Target, a DNA-binding PadR family transcriptional regulator from Micromonosporaceae: MSGPKLRVTPDVARLLQEFLQEPTQPRYGYDLMASTGFPSGKIYPMFAKLVAAEWLVKERENIDPAAEGRPVRHFYRINPDMIAVVRQELAALSQYIAPRPATALRPGFGHA

Starting binder, a nanobody (VHH): EVQLVESGGGLVQAGGSLRLSCVASGIIIGGGIMAWYRQPPGNERDWVATIFGDNTDYADSVKGRFTVSRDNAKNTLYLQMNSLEPEDTATYYCWDYDNTIWGQGTLVTVSS

The site spans helical target residues, including Tyr30, Ser40 and Tyr44, and the strand residues Lys58, His74 and Tyr76. The binder meets it with all three CDR loops and with framework residues Tyr37 and Trp47. Numbering is sequential along each chain, not by an antibody scheme.

All structures and binding changes here come from computer modelling, with no laboratory measurement. Each step swaps binder residues in the baseline, the best design so far.

Step 1. What do p.Ile33Val and p.Tyr97Phe do to the starting design?

Prediction: The variant scores below it. In CDR1, Val33 still rests against target Tyr44. In CDR3, Phe97 keeps the ring contacts of Tyr97 but has no hydroxyl to hydrogen-bond with target Tyr76, a plausible cost. The baseline stays.

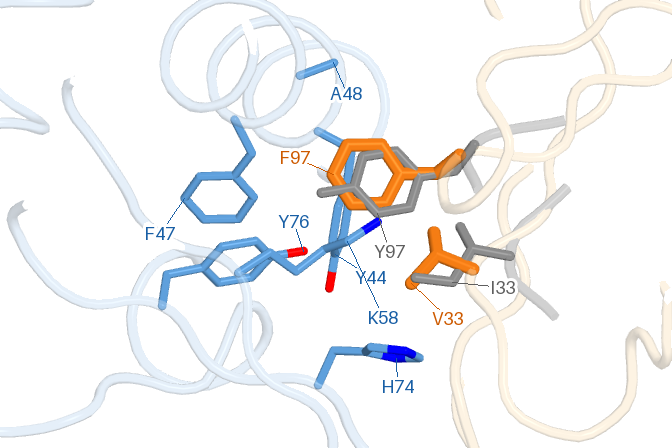
Swaps p.Tyr97Phe and p.Ile33Val near target Tyr44 and Tyr76, with old side chains gray, new ones orange and target residues blue. Here and below, any dashes link polar atoms that lie close in one sampled model; the text goes by what most predictions agree on, which may be fewer bonds.

Step 2. How do p.Phe52Tyr and p.Asp54Glu fare in CDR2?

Prediction: They are expected to destabilize the complex. Phe52 lies against target Tyr30 and Met33, where an added hydroxyl may fit poorly, while Asp54 only grazes target Pro71. The variant has no reliable placement, so the cause is uncertain.

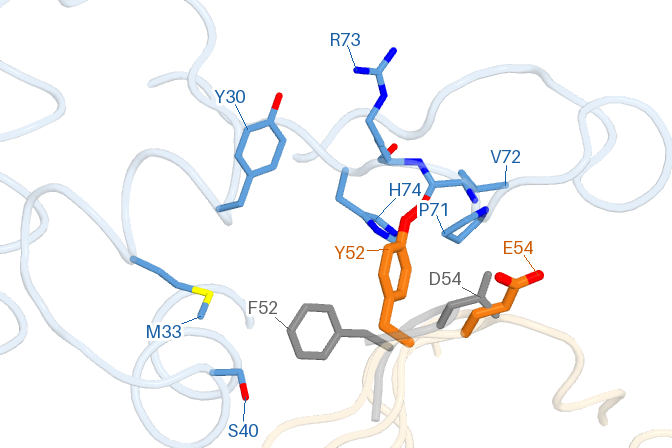
Swaps p.Phe52Tyr and p.Asp54Glu with target Tyr30, Met33 and Pro71.

Step 3. What follows from p.Thr50Ile with p.Asp57Thr?

Prediction: The pair scores far below the baseline. Both original CDR2 residues hydrogen-bond to target Ser40, and Asp57 also bonds to its backbone. Isoleucine has no hydroxyl, and threonine is shorter than aspartate and uncharged. Disturbing this network may be why no dependable binding mode emerges.

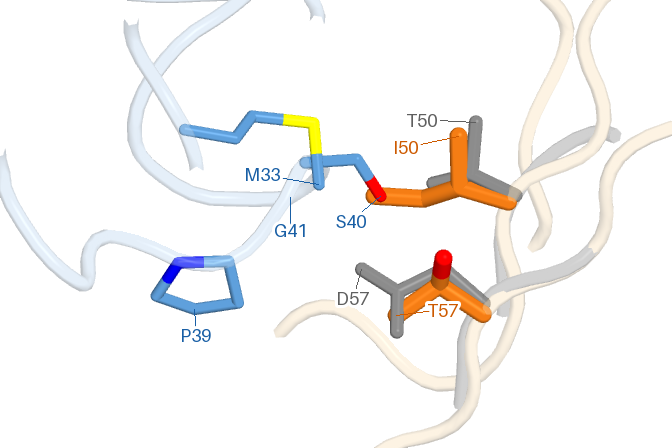
Swaps p.Thr50Ile and p.Asp57Thr laid onto the earlier design's pose, near target Ser40.

Step 4. What about p.Phe52Leu with p.Asp98His?

Prediction: This variant scores below the baseline. Leu52 keeps target Tyr30 and trades Met33 for Tyr44. In CDR3, Asp98 forms a salt bridge with target Lys58 and a hydrogen bond with His74, whereas His98 makes only a hydrogen bond to Lys58. The lost charge pair is a likely contributor.

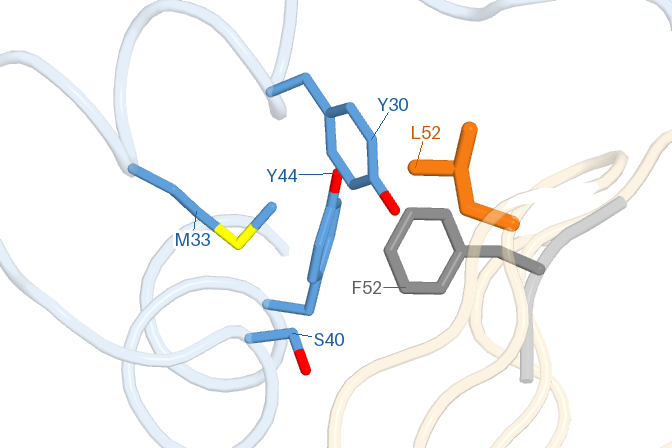
Swap p.Phe52Leu with target Tyr30, Met33 and Tyr44.

Step 5. How does the complex respond to p.Asp57Ala and p.Asp98Leu?

Prediction: It is strongly destabilized in the model, with no clear binding geometry. The swaps remove the binder carboxylates that engage target Ser40 and Lys58, and nonpolar side chains can replace neither the hydrogen bonds nor the salt bridge.

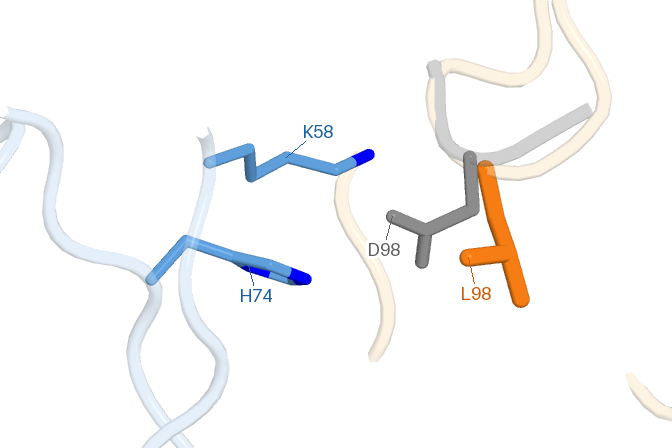
Swap p.Asp98Leu laid onto the earlier design's pose, near target Lys58 and His74.

Step 6. Where do p.Phe52Tyr and p.Asp57Trp leave the design?

Prediction: It scores far below the baseline and cannot be placed with confidence. Tryptophan puts a bulky ring where a small carboxylate bonds to target Ser40, which probably disrupts that contact. Tyr52, also present in step 2, may add to the loss.

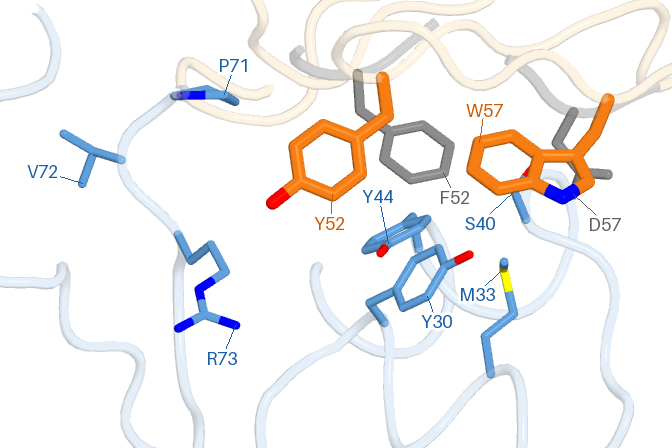
Swaps p.Phe52Tyr and p.Asp57Trp with target Tyr30, Met33 and Ser40.

Step 7. What is the effect of p.Ile33Thr and p.Thr50Val?

Prediction: A large destabilization is computed, and the placement is unreliable. Valine matches threonine in shape but cannot hydrogen-bond to target Ser40, while Thr33 brings a polar group to a hydrophobic contact with target Tyr44. Either mismatch could matter.

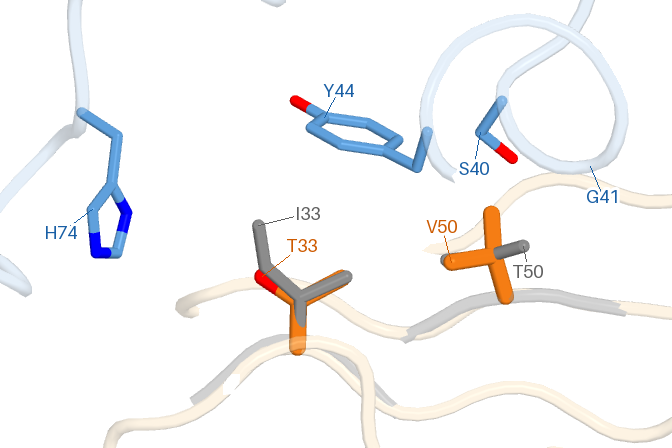
Swaps p.Ile33Thr and p.Thr50Val laid onto the earlier design's pose, near target Ser40 and Tyr44.

Step 8. How do p.Thr50Leu and p.Tyr97Gln compare with the baseline?

Prediction: They score far below it, without a settled binding mode. Leu50 gives up the hydroxyl that bonds to target Ser40. Gln97 replaces a ring lying against target Tyr44, Phe47, Ala48 and Lys58 with a flexible amide. This step cannot separate the two effects.

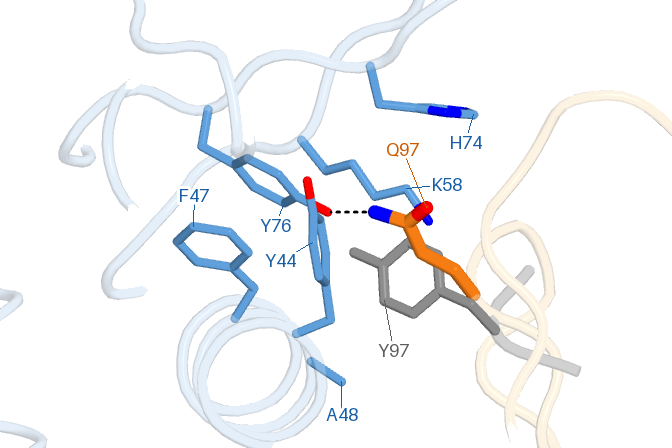
Swap p.Tyr97Gln with target Tyr44, Phe47, Lys58 and Tyr76.

Step 9. What happens with p.Thr50Phe and p.Phe52Leu?

Prediction: The pair is expected to destabilize the complex severely. No trustworthy arrangement is found, although the Leu52 variant of step 4 has one. Suspicion therefore falls on Phe50, a large ring with no hydroxyl to offer target Ser40.

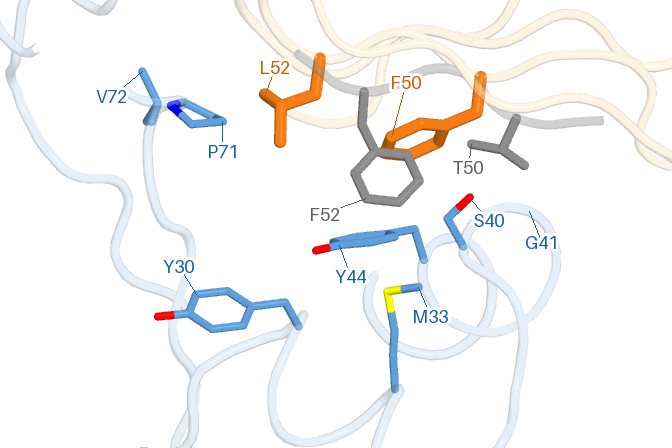
Swaps p.Phe52Leu and p.Thr50Phe with target Tyr30, Ser40 and Tyr44.

Step 10. What do p.Ile33Ser and p.Tyr97Thr bring?

Prediction: The result scores far below the baseline, and its position on the target is uncertain. Both original residues lean on target Tyr44. Their short, polar replacements probably leave that ring poorly covered, and Thr97 is unlikely to reach target Tyr76.

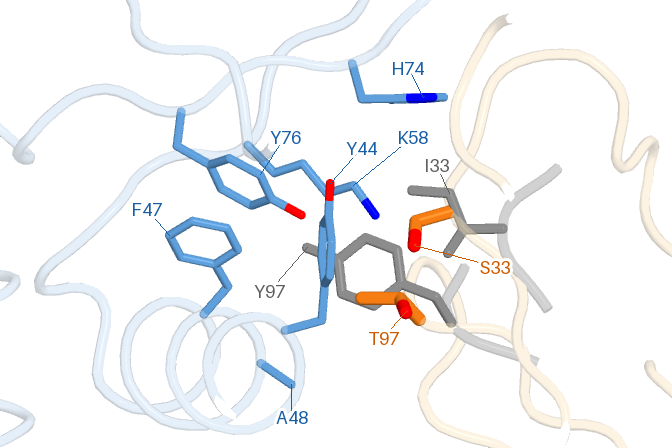
Swaps p.Tyr97Thr and p.Ile33Ser with target Tyr44 and Tyr76.

Step 11. How does the design fare with p.Gly30Tyr and p.Phe52Ile?

Prediction: It scores above the baseline and replaces it. In CDR1, where glycine makes no lasting contact, binder Tyr30 meets target Pro65. Ile52 touches target Tyr30 and Tyr44, leaving Met33. Binder Gly31 gains a backbone hydrogen bond with target Val72, binder Tyr97 reaches His74, and binder Asp98 adds a salt bridge to Arg60. The wider interface may explain the gain, and both swaps carry forward.

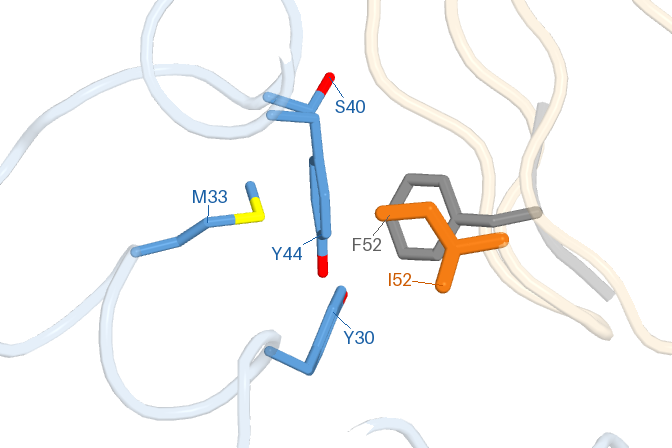
Swap p.Phe52Ile with target Tyr30, Met33 and Tyr44.

Step 12. What do p.Asp54Glu and p.Thr100Ile do to this baseline?

Prediction: They sharply destabilize the modelled complex, leaving no reliable placement. Asp54 and CDR3's Thr100 only brush target Pro71 and Ala48, respectively, so the contacts do not explain the drop.

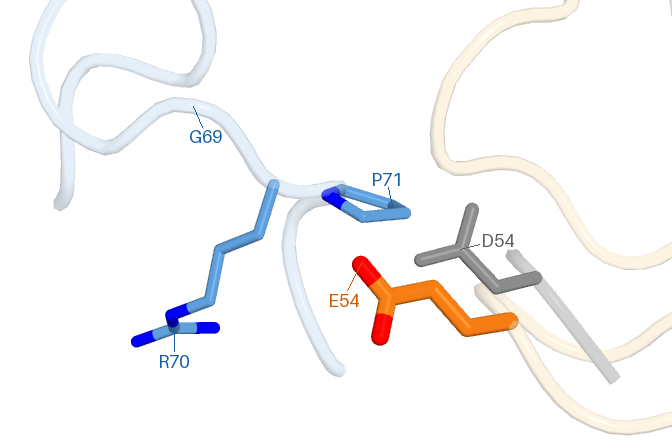
Swap p.Asp54Glu with target Gly69, Arg70 and Pro71.

Step 13. What comes of p.Ile33Leu with p.Tyr97Phe?

Prediction: The variant scores far below the baseline and has no convincing binding mode. Ile33 now touches target Tyr44 and His74, where leucine's different branching may fit poorly. Phe97 again lacks the hydroxyl that bonds to target Tyr76.

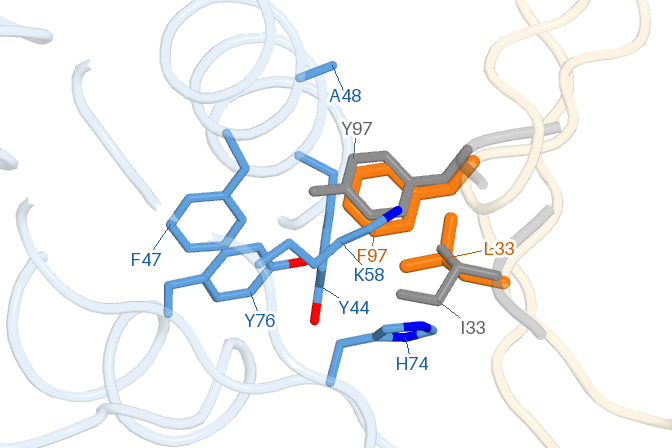
Swaps p.Tyr97Phe and p.Ile33Leu with target Tyr44, His74 and Tyr76.

Step 14. How do p.Tyr30Met and p.Asp57Asn perform?

Prediction: They are expected to destabilize the complex greatly, and the geometry becomes uncertain. Met30 removes the binder ring that rests on target Pro65. Asn57 keeps aspartate's size but loses its charge and turns one acceptor into a donor, which may upset the bonds to target Ser40.

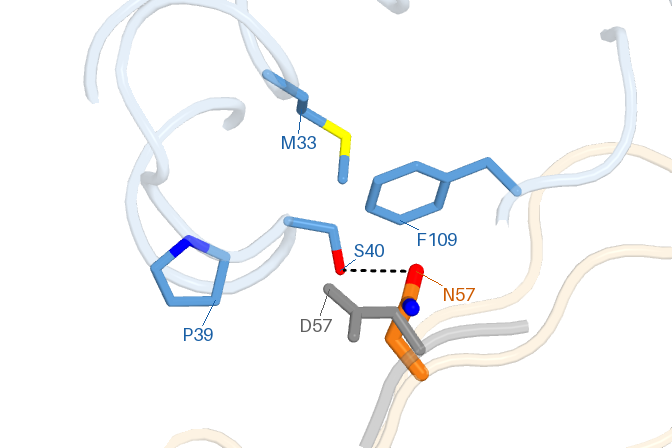
Swap p.Asp57Asn with target Met33, Pro39 and Ser40.

Step 15. What is the outcome of p.Asn55His with p.Tyr97Gln?

Prediction: The pair scores above the baseline, and both swaps are kept. In CDR2, His55 lies against target Tyr30, which Asn55 hardly reaches. Gln97 gives up most of the ring's packing but still touches target Tyr44, and it hydrogen-bonds to that residue's backbone, Lys58 and Tyr76. A long amide seems to suit these polar partners, which suggests Leu50 is the problem in step 8, though the backgrounds differ.

Elsewhere, binder Tyr30 moves from target Pro65 to Pro71, binder Asp54 also settles on Pro71, and binder Asp57 meets target Met33. The bonds to target Val72 and Arg60 are lost.

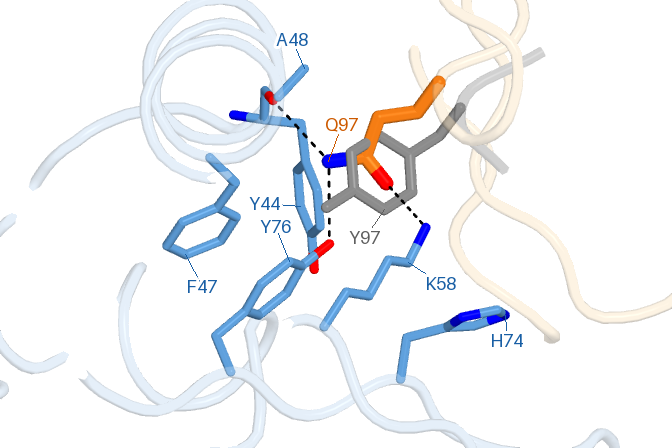
Swap p.Tyr97Gln with target Tyr44, Lys58 and Tyr76.

Step 16. What changes with p.Ile33Val and p.Thr100Asp?

Prediction: The variant scores about level with the baseline, which stays. Val33 keeps target Tyr44 but loses His74, and Asp100 has no stable contact where Thr100 skims target Ala48. Those lost contacts appear dispensable.

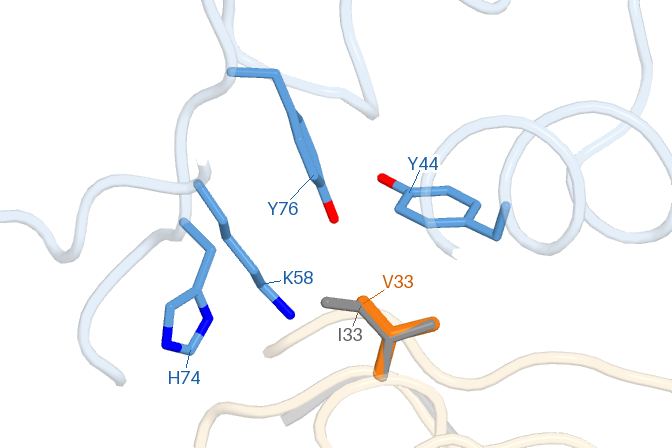
Swap p.Ile33Val with target Tyr44 and His74.

Step 17. How do p.Ile52Phe and p.Gln97Tyr, both starting residues, fare here?

Prediction: Together they score far below the baseline. Phe52 touches target Tyr30, Met33 and Ser40 but not Tyr44. Tyr97 recovers its broad packing and keeps the bond to target Tyr76, but lacks glutamine's bonds to Lys58 and the Tyr44 backbone.

Binder Tyr30 shifts from target Pro71 to Pro65 and Ala66, and the salt bridge to target Arg60 returns. Binder Asp54 and Asp57 lose their packing on Pro71 and Met33. Extra aromatic contact apparently does not make up for these losses.

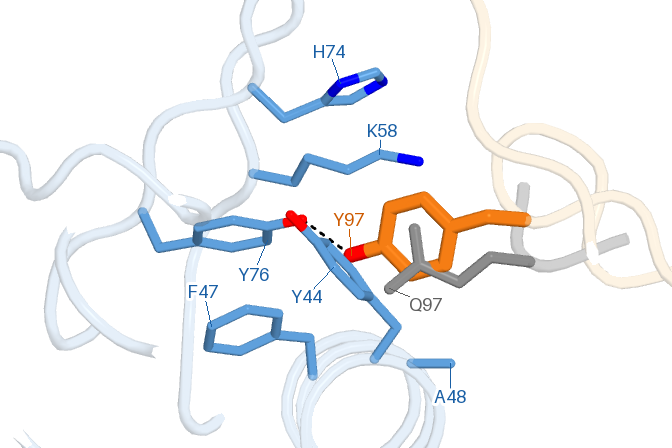
Swap p.Gln97Tyr with target Tyr44, Phe47, Lys58 and Tyr76.

Step 18. What do p.Ile33Val and p.Gly53Asp do together?

Prediction: They are computed to stabilize the complex, and both are kept. Val33 again holds target Tyr44 without His74. In CDR2, Gly53 scarcely touches target Pro71, whereas Asp53 hydrogen-bonds to Tyr28 and to His74, including its backbone, and lies against Arg73.

Binder Asp54 gains contact with target Arg70 and a salt bridge to Arg73, and binder His55 bonds to target Tyr28. An acidic loop suits this basic patch. Given step 16, Asp53 is the likelier source of the gain, though it is never tested alone.

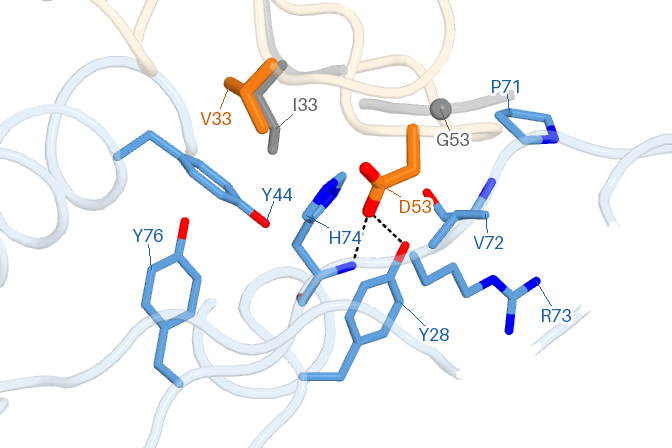
Swaps p.Gly53Asp and p.Ile33Val with target Tyr28, Tyr44, Arg73 and His74.

The best design overall comes from step 18: EVQLVESGGGLVQAGGSLRLSCVASGIIIYGGVMAWYRQPPGNERDWVATIIDDHTDYADSVKGRFTVSRDNAKNTLYLQMNSLEPEDTATYYCWDQDNTIWGQGTLVTVSS

It carries p.Gly30Tyr, p.Ile33Val, p.Phe52Ile, p.Gly53Asp, p.Asn55His and p.Tyr97Gln. It scores far above the start, and its interface is predicted with confidence.

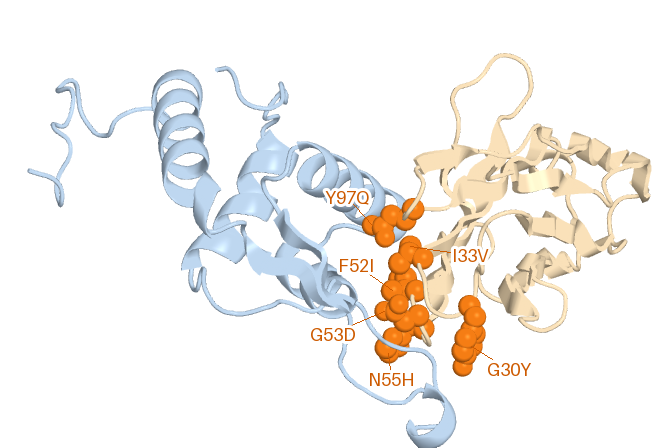
The whole final complex, with the target pale blue, the binder pale orange and side chains that differ from the start as orange spheres.

What does this target want from a binder? The predictions favor small polar partners for target Ser40, supplied by binder Thr50 and Asp57. Around target Tyr44 they favor hydrophobic packing from binder Val33 or Ile33, Ile52 and Trp95. Framework Tyr37 and Trp47, never varied, hold target Gly41 and Pro39.

The polar edges appear to reward hydrogen bonds and negative charge. Binder Gln97 links target Lys58, Tyr76 and the Tyr44 backbone, while binder Asp98 pairs with Lys58. Binder Asp53 and Asp54 engage the patch formed by target Tyr28, Arg73 and His74. Rings at binder positions 30 and 55 cover target Pro71 and Tyr30, respectively.

The predictions argue most consistently against nonpolar residues at binder position 50 and against replacing Asp57. They also disfavor losing the charge at 98, phenylalanine or threonine at 97, tyrosine at 52, glutamate at 54, and leucine or small polar residues at 33. Because every swap is tested in a pair, each single-residue preference remains an inference.